Scientist: A glutamate on one helix of the target meets two CDR2 residues of our nanobody. That target is ribosomal RNA small subunit methyltransferase G from Chloroflexota.

Target: MEDFKIAAGSMGIDLSPGQITQFEIYYQSLGDWNERVNLTSITERAEVFTKHFLDSLSCLIALPKLPKHVVDVGAGAGFPGLALKIAQPHIQLTLVESTGKKVKFLRFMVEELALENMTVLHNRAEEVGRLPAHRGRYDLALARAVAGLPVLAEYMLPLLKKGGLMLAQKGRDPGDEVRAAANALGILGGVHRRTLSVAVPNLKAERHLVLVKKMKETPKQYPRRAGTPAKKPIR

Starting nanobody: QVQLQESGGGLVQPGGSLRLSCAASGSIDWNSPFGWYRQAPGKQREPVAISTKRRYWAYAEPVKGRFTISRDNAQNKVYLQMNSLKPEDTAVYYCWLLIKRDGEDSWGQGTQVTVSS

The two are predicted to dock like this:
């Protein structure tokens, strides 16, 4: 745990003893559940702490203090949203996940970590983007390891307030992908602001953070019905 | 406001046993993570035994099989039974509770455990 605290510190994140314990609970619970539910292919301790926890926390390089209302789209086993909630407990976090077994794991983790101001939605992202309780309500939308930018933007931009941010974690240099997505972003009301190359401690792989700002309301026909964004991305 | 106070520390020979007690005052949500940390001289504070709502787990590797965490809800107390004590267990032991709102820590004052021949 000393190595994890030092590594987070190198990204400007000063984790308390309690927060470090929450990550330990998270790691052990992930391993226990992964025996029955395929939550992740990464099970070795050092790799979980690097490739999941530190990787998730690297979002704070772009946004050192997260805004209050946050949604994580395609939350999976809770990355990046749940890791970020541990680090910055002030946020109100909604996790959107369509797989029932993963939803059960996320709800279990909310209880085990004693997290407040959490919502776990068992839904497809396209469905949530049409719900009045969620559409246009968030300051920040997060996604990791899901889809290409036009599809992510259709999932995420409808959820944002005007002026809100979409943050997508990408591995390889997303320059071409960002350029190719410009029309889709514009249709959905967003504008690309920044792409940051980030160094995750102890990780050799390239990591990038893509930031898109919502400038205009997303047209009400978006998001399209579940499955359509992935099959027919906006061009 | 939750206040935590430890007792039961002291000097013990290697191989001996001690039982630490932590009295909690105020309204406690025992569904929050709680347990025991220790801090040896010149070291950072580290978790020893942590309990959560759905499981008792997270004993540090050096103490597995020797230490046991338990709770008495009626008396609002948490215990750490420490058996087969070793010189390496010498530390100040802290009772700890995670405050559910904002994830803030609540700590006791600490109790010294010294294992020496």
């Amino acid at each position: 745990m000393e190595d994890f605290k030092i590594a987070a510190g190198s990204m400007g994140i000063d984790l308390s003893p309690g927060q470090i314990t929450q990550f330990e609970i998270y790691y052990q619970s992930l391993g226990d559940w992964n025996e029955r539910v395929n939550l992740t292919s990464i099970t070795e301790r050092a790799e979980v702490f690097t490739k999941h926890f530190l990787d998730s926390l690297s979002c704070l390089i772009a946004l050192p203090k997260l805004p209050k209302h946050v949604v994580d789209v395609g939350a999976g086993a809770g990355f990046p949203g749940l890791a970020l909630k541990i680090a910055q407990p002030h946020i109100q976090l909604t996790l959107v996940e369509s797989t029932g077994k993963k939803v059960k794991f996320l709800r279990f983790m909310v209880e085990e970590l004693a997290l407040e101001n959490m919502t776990v939605l068992h839904n497809r992202a396209e469905e949530v983007g049409r719900l009045p309780a969620h559409r246009g309500r968030y300051d920040l939308a997060l996604a990791r390891a899901v889809a290409g930018l036009p599809v992510l933007a259709e999932y995420m931009l409808p959820l944002l307030k005007k002026g809100g941010l979409m943050l997508a974690q990408k591995g390889r240099d997303p320059g071409d992908e960002v350029r190719a997505a410009a029309n889709a972003l514009g249709i959905l009301g967003g504008v690309h602001r920044r792409t940051l190359s980030v160094a995750v401690p102890n990780l050799k792989a390239e990591r990038h953070l893509v930031l898109v700002k919502k400038m205009k309301e997303t047209p009400k026909q978006y998001p399209r019905r579940a499955g359509t964004p992935a099959k027919k991305p906006i061009r | 406001q939750v206040q935590l106070q430890e007792s039961g520390g002291g000097l013990v020979q290697p191989g001996g046993s001690l039982r630490l007690s932590c009295a909690a005052s105020g309204s406690i949500d025992w569904n929050s993570p709680f347990g025991w940390y220790r801090q040896a001289p010149g070291k950072q504070r580290e978790p020893v035994a942590i309990s959560t709502k759905r499981r008792y787990w997270a004993y540090a590797e050096p103490v597995k099989g020797r230490f046991t965490i338990s709770r008495d809800n009626a008396q609002n107390k948490v215990y750490l039974q420490m058996n087969s004590l070793k010189p390496e267990d010498t530390a100040v032991y802290y009772c700890w509770l995670l405050i559910k709102r904002d994830g803030e820590d609540s700590w006791g004052q600490g109790t010294q455990v010294t294992v020496s021949s």

Colleague: That is target Glu112, numbering sequentially along each chain. Every structure and outcome we discuss is a model's prediction rather than an experimental finding.

Scientist: Take serine in place of binder Ile50, phenylalanine in place of Trp96 and lysine in place of Arg101. The first two originals rest on target Thr21, the tryptophan also on Gly18, and the arginine grazes Glu116. Is this neutral for binding?

Colleague: No, it's predicted to be very detrimental, with no reliable pose. The smaller side chains may leave Thr21 poorly covered.

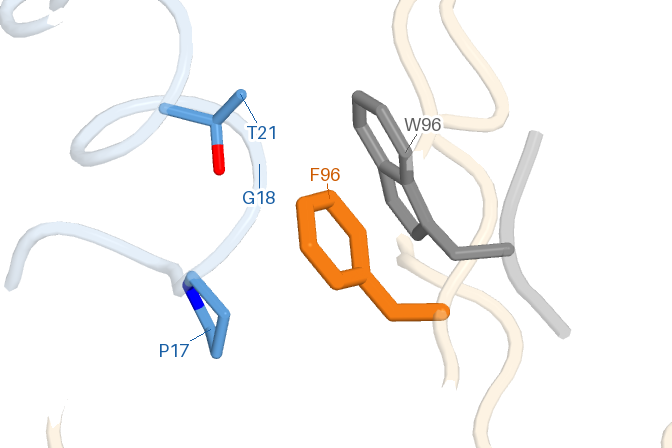
Phenylalanine (orange) in place of Trp96 (gray), with target Pro17, Gly18 and Thr21 (blue). Here and below, any dashes link polar atoms that lie close in one sampled model; the text follows the consensus of the predictions, so the two can differ.

Scientist: Binder Thr52 touches target Ile25 and hydrogen-bonds to Glu112. Does tyrosine in its place, with lysine in place of Arg101, weaken or strengthen the grip?

Colleague: It greatly weakens the predicted grip, leaving the pose uncertain. Perhaps a ring cannot fit there.

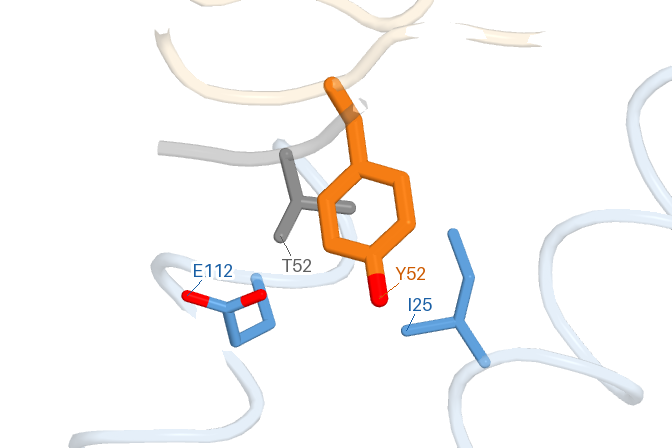
Tyrosine in place of Thr52, with target Ile25 and Glu112.

Scientist: Would isoleucine in place of Thr52 be a gain or a loss, alongside tyrosine in place of Gly103, which brushes target Pro89?

Colleague: A large predicted loss, without a dependable pose. Isoleucine lacks threonine's hydroxyl, though either replacement could be responsible.

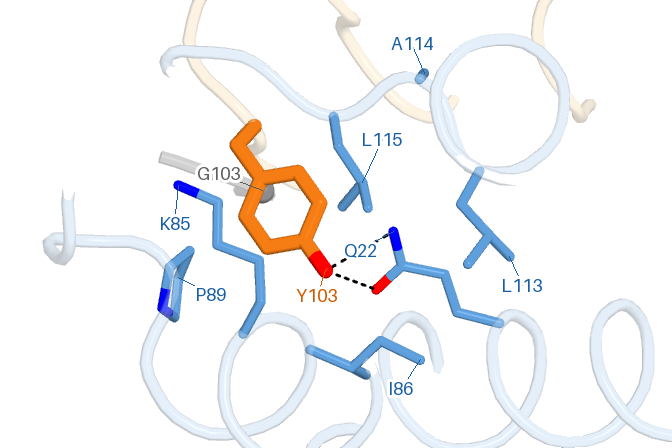
Tyrosine in place of Gly103, with target residues including Lys85, Ile86 and Pro89.

Scientist: Consider glycine in place of Arg54, serine in place of Ala58 and lysine in place of Asp105. The arginine contacts target Phe108 and Glu112 and salt-bridges Glu111, the alanine has no steady partner, and the aspartate skims Ser16 through Gly18. Is that neutral?

Colleague: No, it's computed to be strongly detrimental. No clear pose emerges, but losing the salt bridge may contribute.

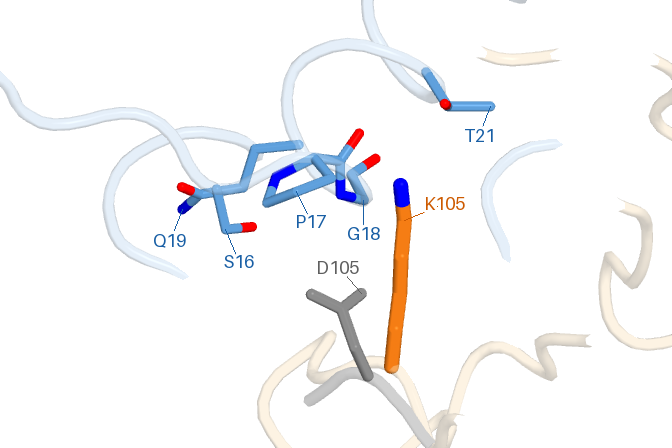
Lysine in place of Asp105, overlaid on the earlier pose, with target Ser16, Pro17 and Gly18.

Scientist: What about threonine in place of Arg54, alanine in place of Trp57 and serine in place of Lys100? The tryptophan covers target Glu24, Ile25 and Gln28, and the lysine meets Ala114 and Glu116. Weaker or stronger?

Colleague: Weaker in the prediction, with placement unresolved. Removing a large ring and two positive charges near target glutamates plausibly hurts.

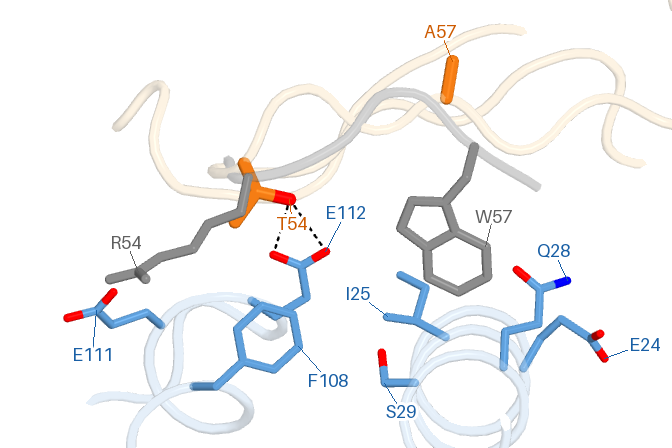
Threonine in place of Arg54 and alanine in place of Trp57, with target residues including Ile25 and Glu111.

Scientist: Is methionine in place of Thr52 a gain or a loss, with asparagine in place of Asp102, which hardly reaches target Pro89?

Colleague: A predicted loss, with no settled pose. Methionine also lacks the hydroxyl, which may matter. The starting design remains the running best.

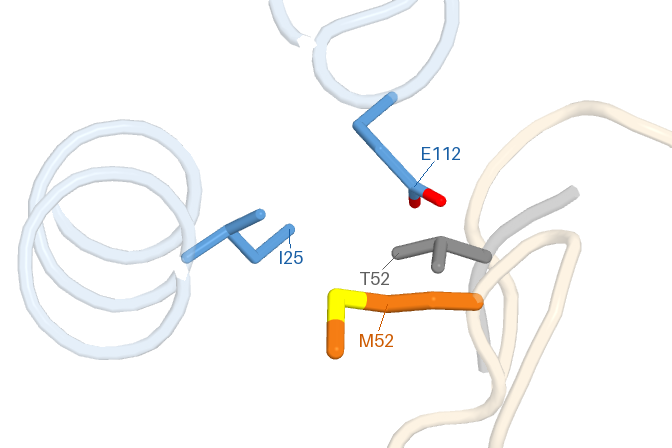
Methionine in place of Thr52, with target Ile25 and Glu112.

Scientist: Binder Lys53 salt-bridges target Glu111. Is proline in its place neutral, together with tyrosine in place of Ala58?

Colleague: No, it's predicted to be beneficial, and both enter the running best. Pro53 and Thr52 now lie against target Glu112 and Tyr58 against Gln28, while binder Trp57 leaves Ile25 and Gln28. Proline may stiffen the loop and tyrosine add surface, but their effects aren't separable.

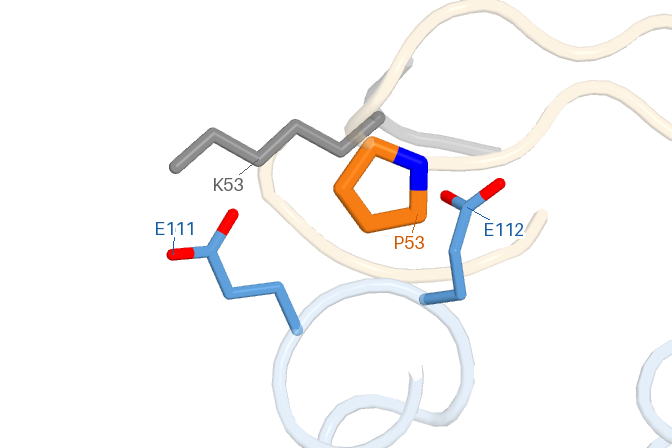
Proline in place of Lys53, with target Glu111 and Glu112.

Scientist: Do lysine in place of Pro33 and asparagine in place of Tyr56 weaken or strengthen the hold? The proline touches target Ile25, the tyrosine Asp32 and Phe108.

Colleague: They weaken the modelled hold sharply, and no trustworthy pose remains. A charge beside nonpolar Ile25 may be costly.

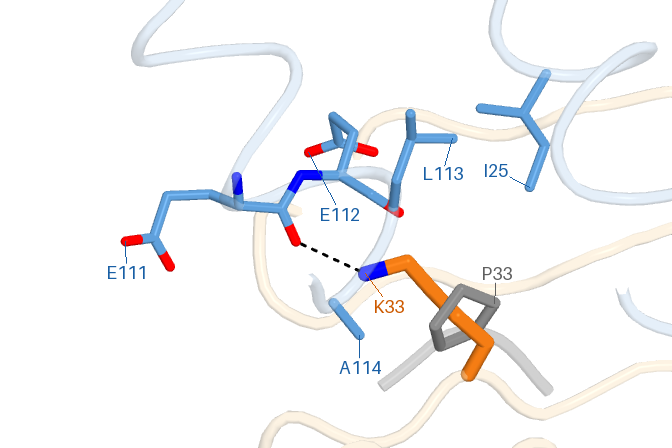
Lysine in place of Pro33, with target residues including Ile25 and Leu113.

Scientist: Would valine in place of Ile50 and asparagine in place of Pro53 be a gain or a loss? The originals meet target Thr21 and Glu112, respectively.

Colleague: A large expected loss, with the pose undetermined. Shorter reach or a looser loop could explain it.

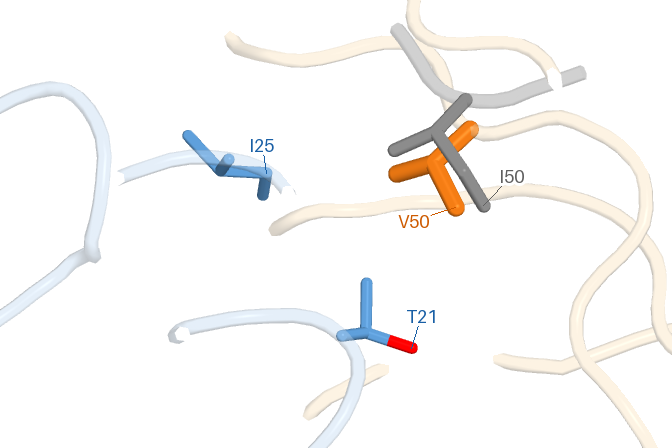
Valine in place of Ile50, with target Thr21 and Ile25.

Scientist: Take arginine in place of Tyr56, isoleucine in place of Tyr58 and serine in place of Lys100, whose target partners include Phe108, Gln28 and Glu116, respectively. Is this variant neutral?

Colleague: No, it's predicted to be detrimental. Yet Arg56 salt-bridges target Asp32 and Glu112 and hydrogen-bonds to Ser29, and Ile58 touches Ile25 and Gln28. Ser100 keeps only Ala114. Perhaps the new bridges cannot repay losing two rings and the lysine.

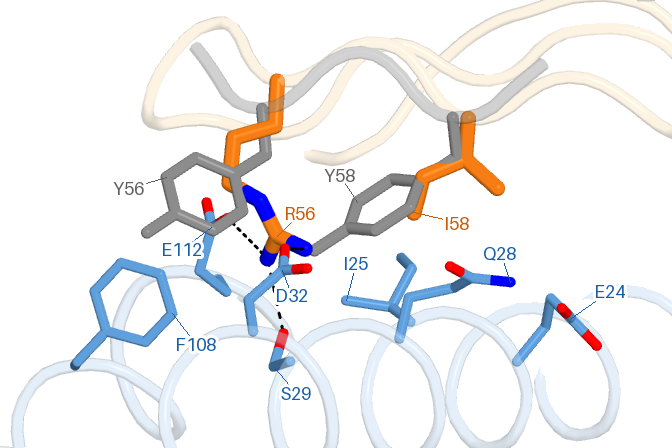
Arginine in place of Tyr56 and isoleucine in place of Tyr58, with target residues including Gln28, Asp32 and Glu112.

Scientist: Does leucine in place of Pro33, with asparagine in place of Asp105, loosen or tighten the grip? The proline rests on target Ile25, and the aspartate now hydrogen-bonds to Gly18's backbone.

Colleague: It tightens the predicted grip greatly, so both carry forward. Leu33 spans target Gln22, Ile25 and Leu113, while Asn105 keeps the backbone bond and adds one to Ser16. Together these probably outweigh binder Trp96 leaving Thr21 and Leu98 leaving Gln22.

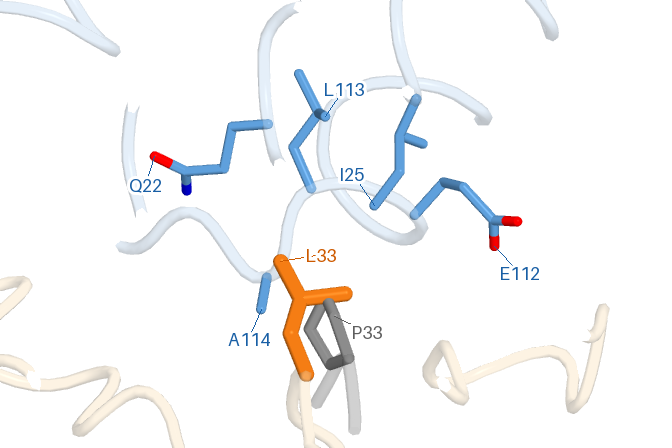
Leucine in place of Pro33, with target residues including Gln22, Ile25 and Leu113.

Scientist: Are asparagine in place of Thr52 and glutamate in place of Arg101 a gain or a loss? The threonine sits against target Ile25 and Glu112, and the arginine still grazes Glu116.

Colleague: A heavy computed loss. Asn52 hydrogen-bonds to Glu112 but loses both packing contacts, and binder Pro53 loses its own, suggesting that shape matters too. Glu101 might also repel target Glu116.

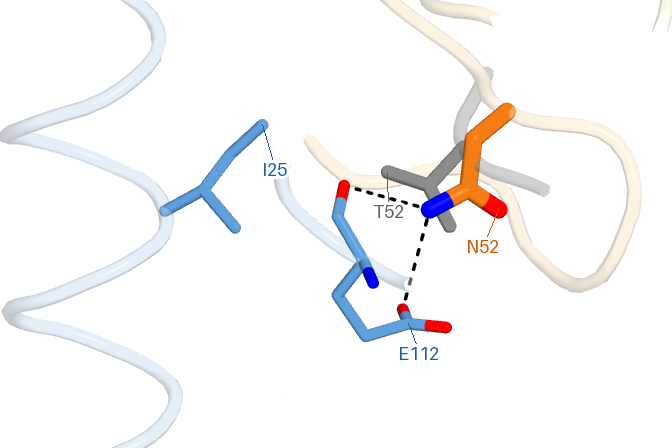
Asparagine in place of Thr52, with target Ile25 and Glu112.

Scientist: Is phenylalanine in place of that same Thr52 neutral, with lysine in place of Ile50, which touches target Thr21?

Colleague: No, it's expected to be severely detrimental, with no convincing pose. Crowding and a buried charge are possible causes.

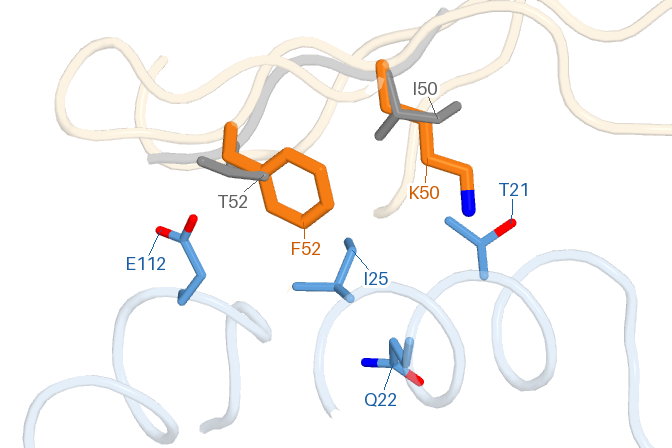
Phenylalanine in place of Thr52 and lysine in place of Ile50, overlaid on the earlier pose, with target Thr21, Ile25 and Glu112.

Scientist: What of arginine in place of Leu33 and asparagine in place of Tyr58? Both originals touch target Ile25, and the tyrosine also meets Gln28 and now hydrogen-bonds to Ser29 and Glu112. Weaker or stronger?

Colleague: Much weaker as modelled, and the pose is unclear. Both replacements probably sacrifice nonpolar cover over Ile25.

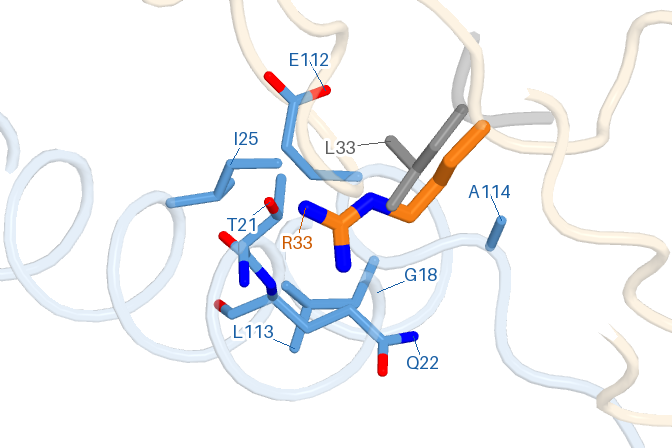
Arginine in place of Leu33, overlaid on the earlier pose, with target Gln22, Ile25 and Leu113.

Scientist: Would histidine in place of Tyr56 and tyrosine in place of Lys100 be a gain or a loss? Tyr56 now leans on target Glu112, Lys100 on Ala114 and Glu116.

Colleague: A large predicted loss, although His56 hydrogen-bonds to target Glu112 and Tyr100 to Lys85's backbone. Binder Leu33 loses Leu113 and Pro53 loses Glu111 and Glu112, so the new contacts may displace better ones.

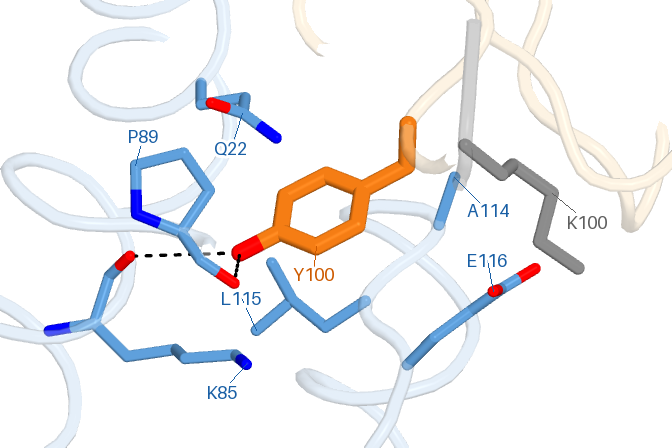
Tyrosine in place of Lys100, with target residues including Lys85, Ala114 and Glu116.

Scientist: Consider asparagine in place of that Tyr56, lysine in place of Arg101 and threonine in place of Glu104. The arginine brushes target Glu116, and the glutamate has no stable contact. Is that neutral?

Colleague: No, it's predicted to be beneficial, and all three join the running best. Asn56 adds a hydrogen bond to target Glu112, and binder Pro53 reaches Ala114. Lys101 and Thr104 gain no contacts. The bond may help, as may shedding negative charge near an acidic surface.

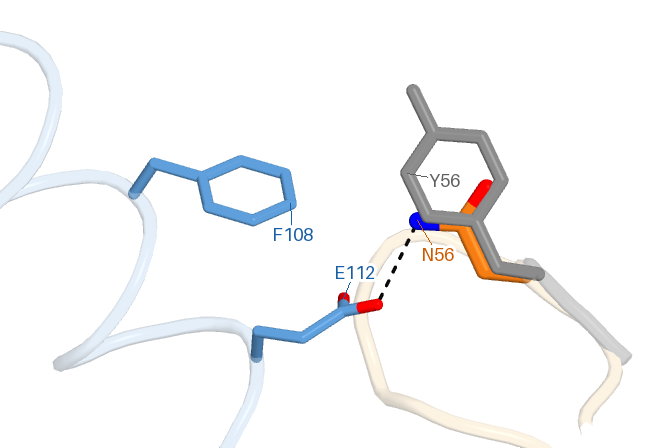
Asparagine in place of Tyr56, with target Phe108 and Glu112.

Scientist: Do aspartate in place of Trp30 and tyrosine in place of Leu98 weaken or strengthen binding? The tryptophan has no lasting contact, and the leucine skims target Gln22, Leu113 and Ala114.

Colleague: They greatly weaken predicted binding. Asp30 stays unengaged and Tyr98 meets target Gly18. Binder Leu33 gains Ala114 but loses Gln22 and Leu113, and Asn105 loses Ser16. The larger ring may disturb its neighbours.

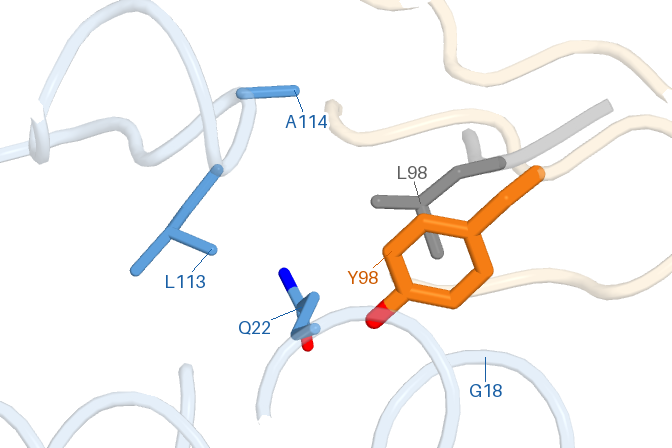
Tyrosine in place of Leu98, with target Gly18, Gln22, Leu113 and Ala114.

Scientist: Which design is best overall?

Colleague: The one carrying Leu33, Pro53, Asn56, Tyr58, Lys101, Thr104 and Asn105. It is predicted to bind far better than the start, with a confidently modelled interface.

Its sequence: QVQLQESGGGLVQPGGSLRLSCAASGSIDWNSLFGWYRQAPGKQREPVAISTPRRNWYYAEPVKGRFTISRDNAQNKVYLQMNSLKPEDTAVYYCWLLIKKDGTNSWGQGTQVTVSS

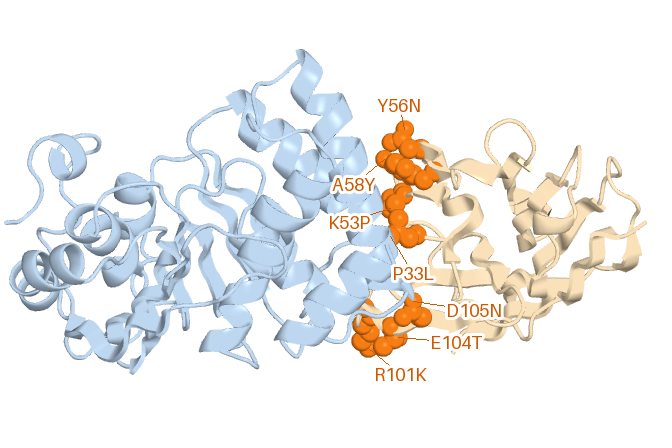
The final complex, target pale blue and binder pale orange, with changed side chains as orange spheres.

Scientist: What does this target want from a binder?

Colleague: The predictions favor nonpolar cover over target Thr21, Ile25 and Leu113, supplied by binder Ile50, Leu33 and Tyr58. Around target Glu112 they favor neutral hydrogen-bond donors, Thr52, Asn56 and Tyr58, with Pro53 packed alongside. Positive Arg54 and Lys100 pair with target Glu111 and Glu116. Along target Ser16 through Gly18, the binder supplies aromatic Tyr37, Trp96 and Trp107, plus the amide of Asn105.

They disfavor variants that replace binder Thr52 or Ile50, put positive charge at 33, remove it from 54 or 100, or put tyrosine at 98. Since replacements always come in groups, each single-position preference remains an inference.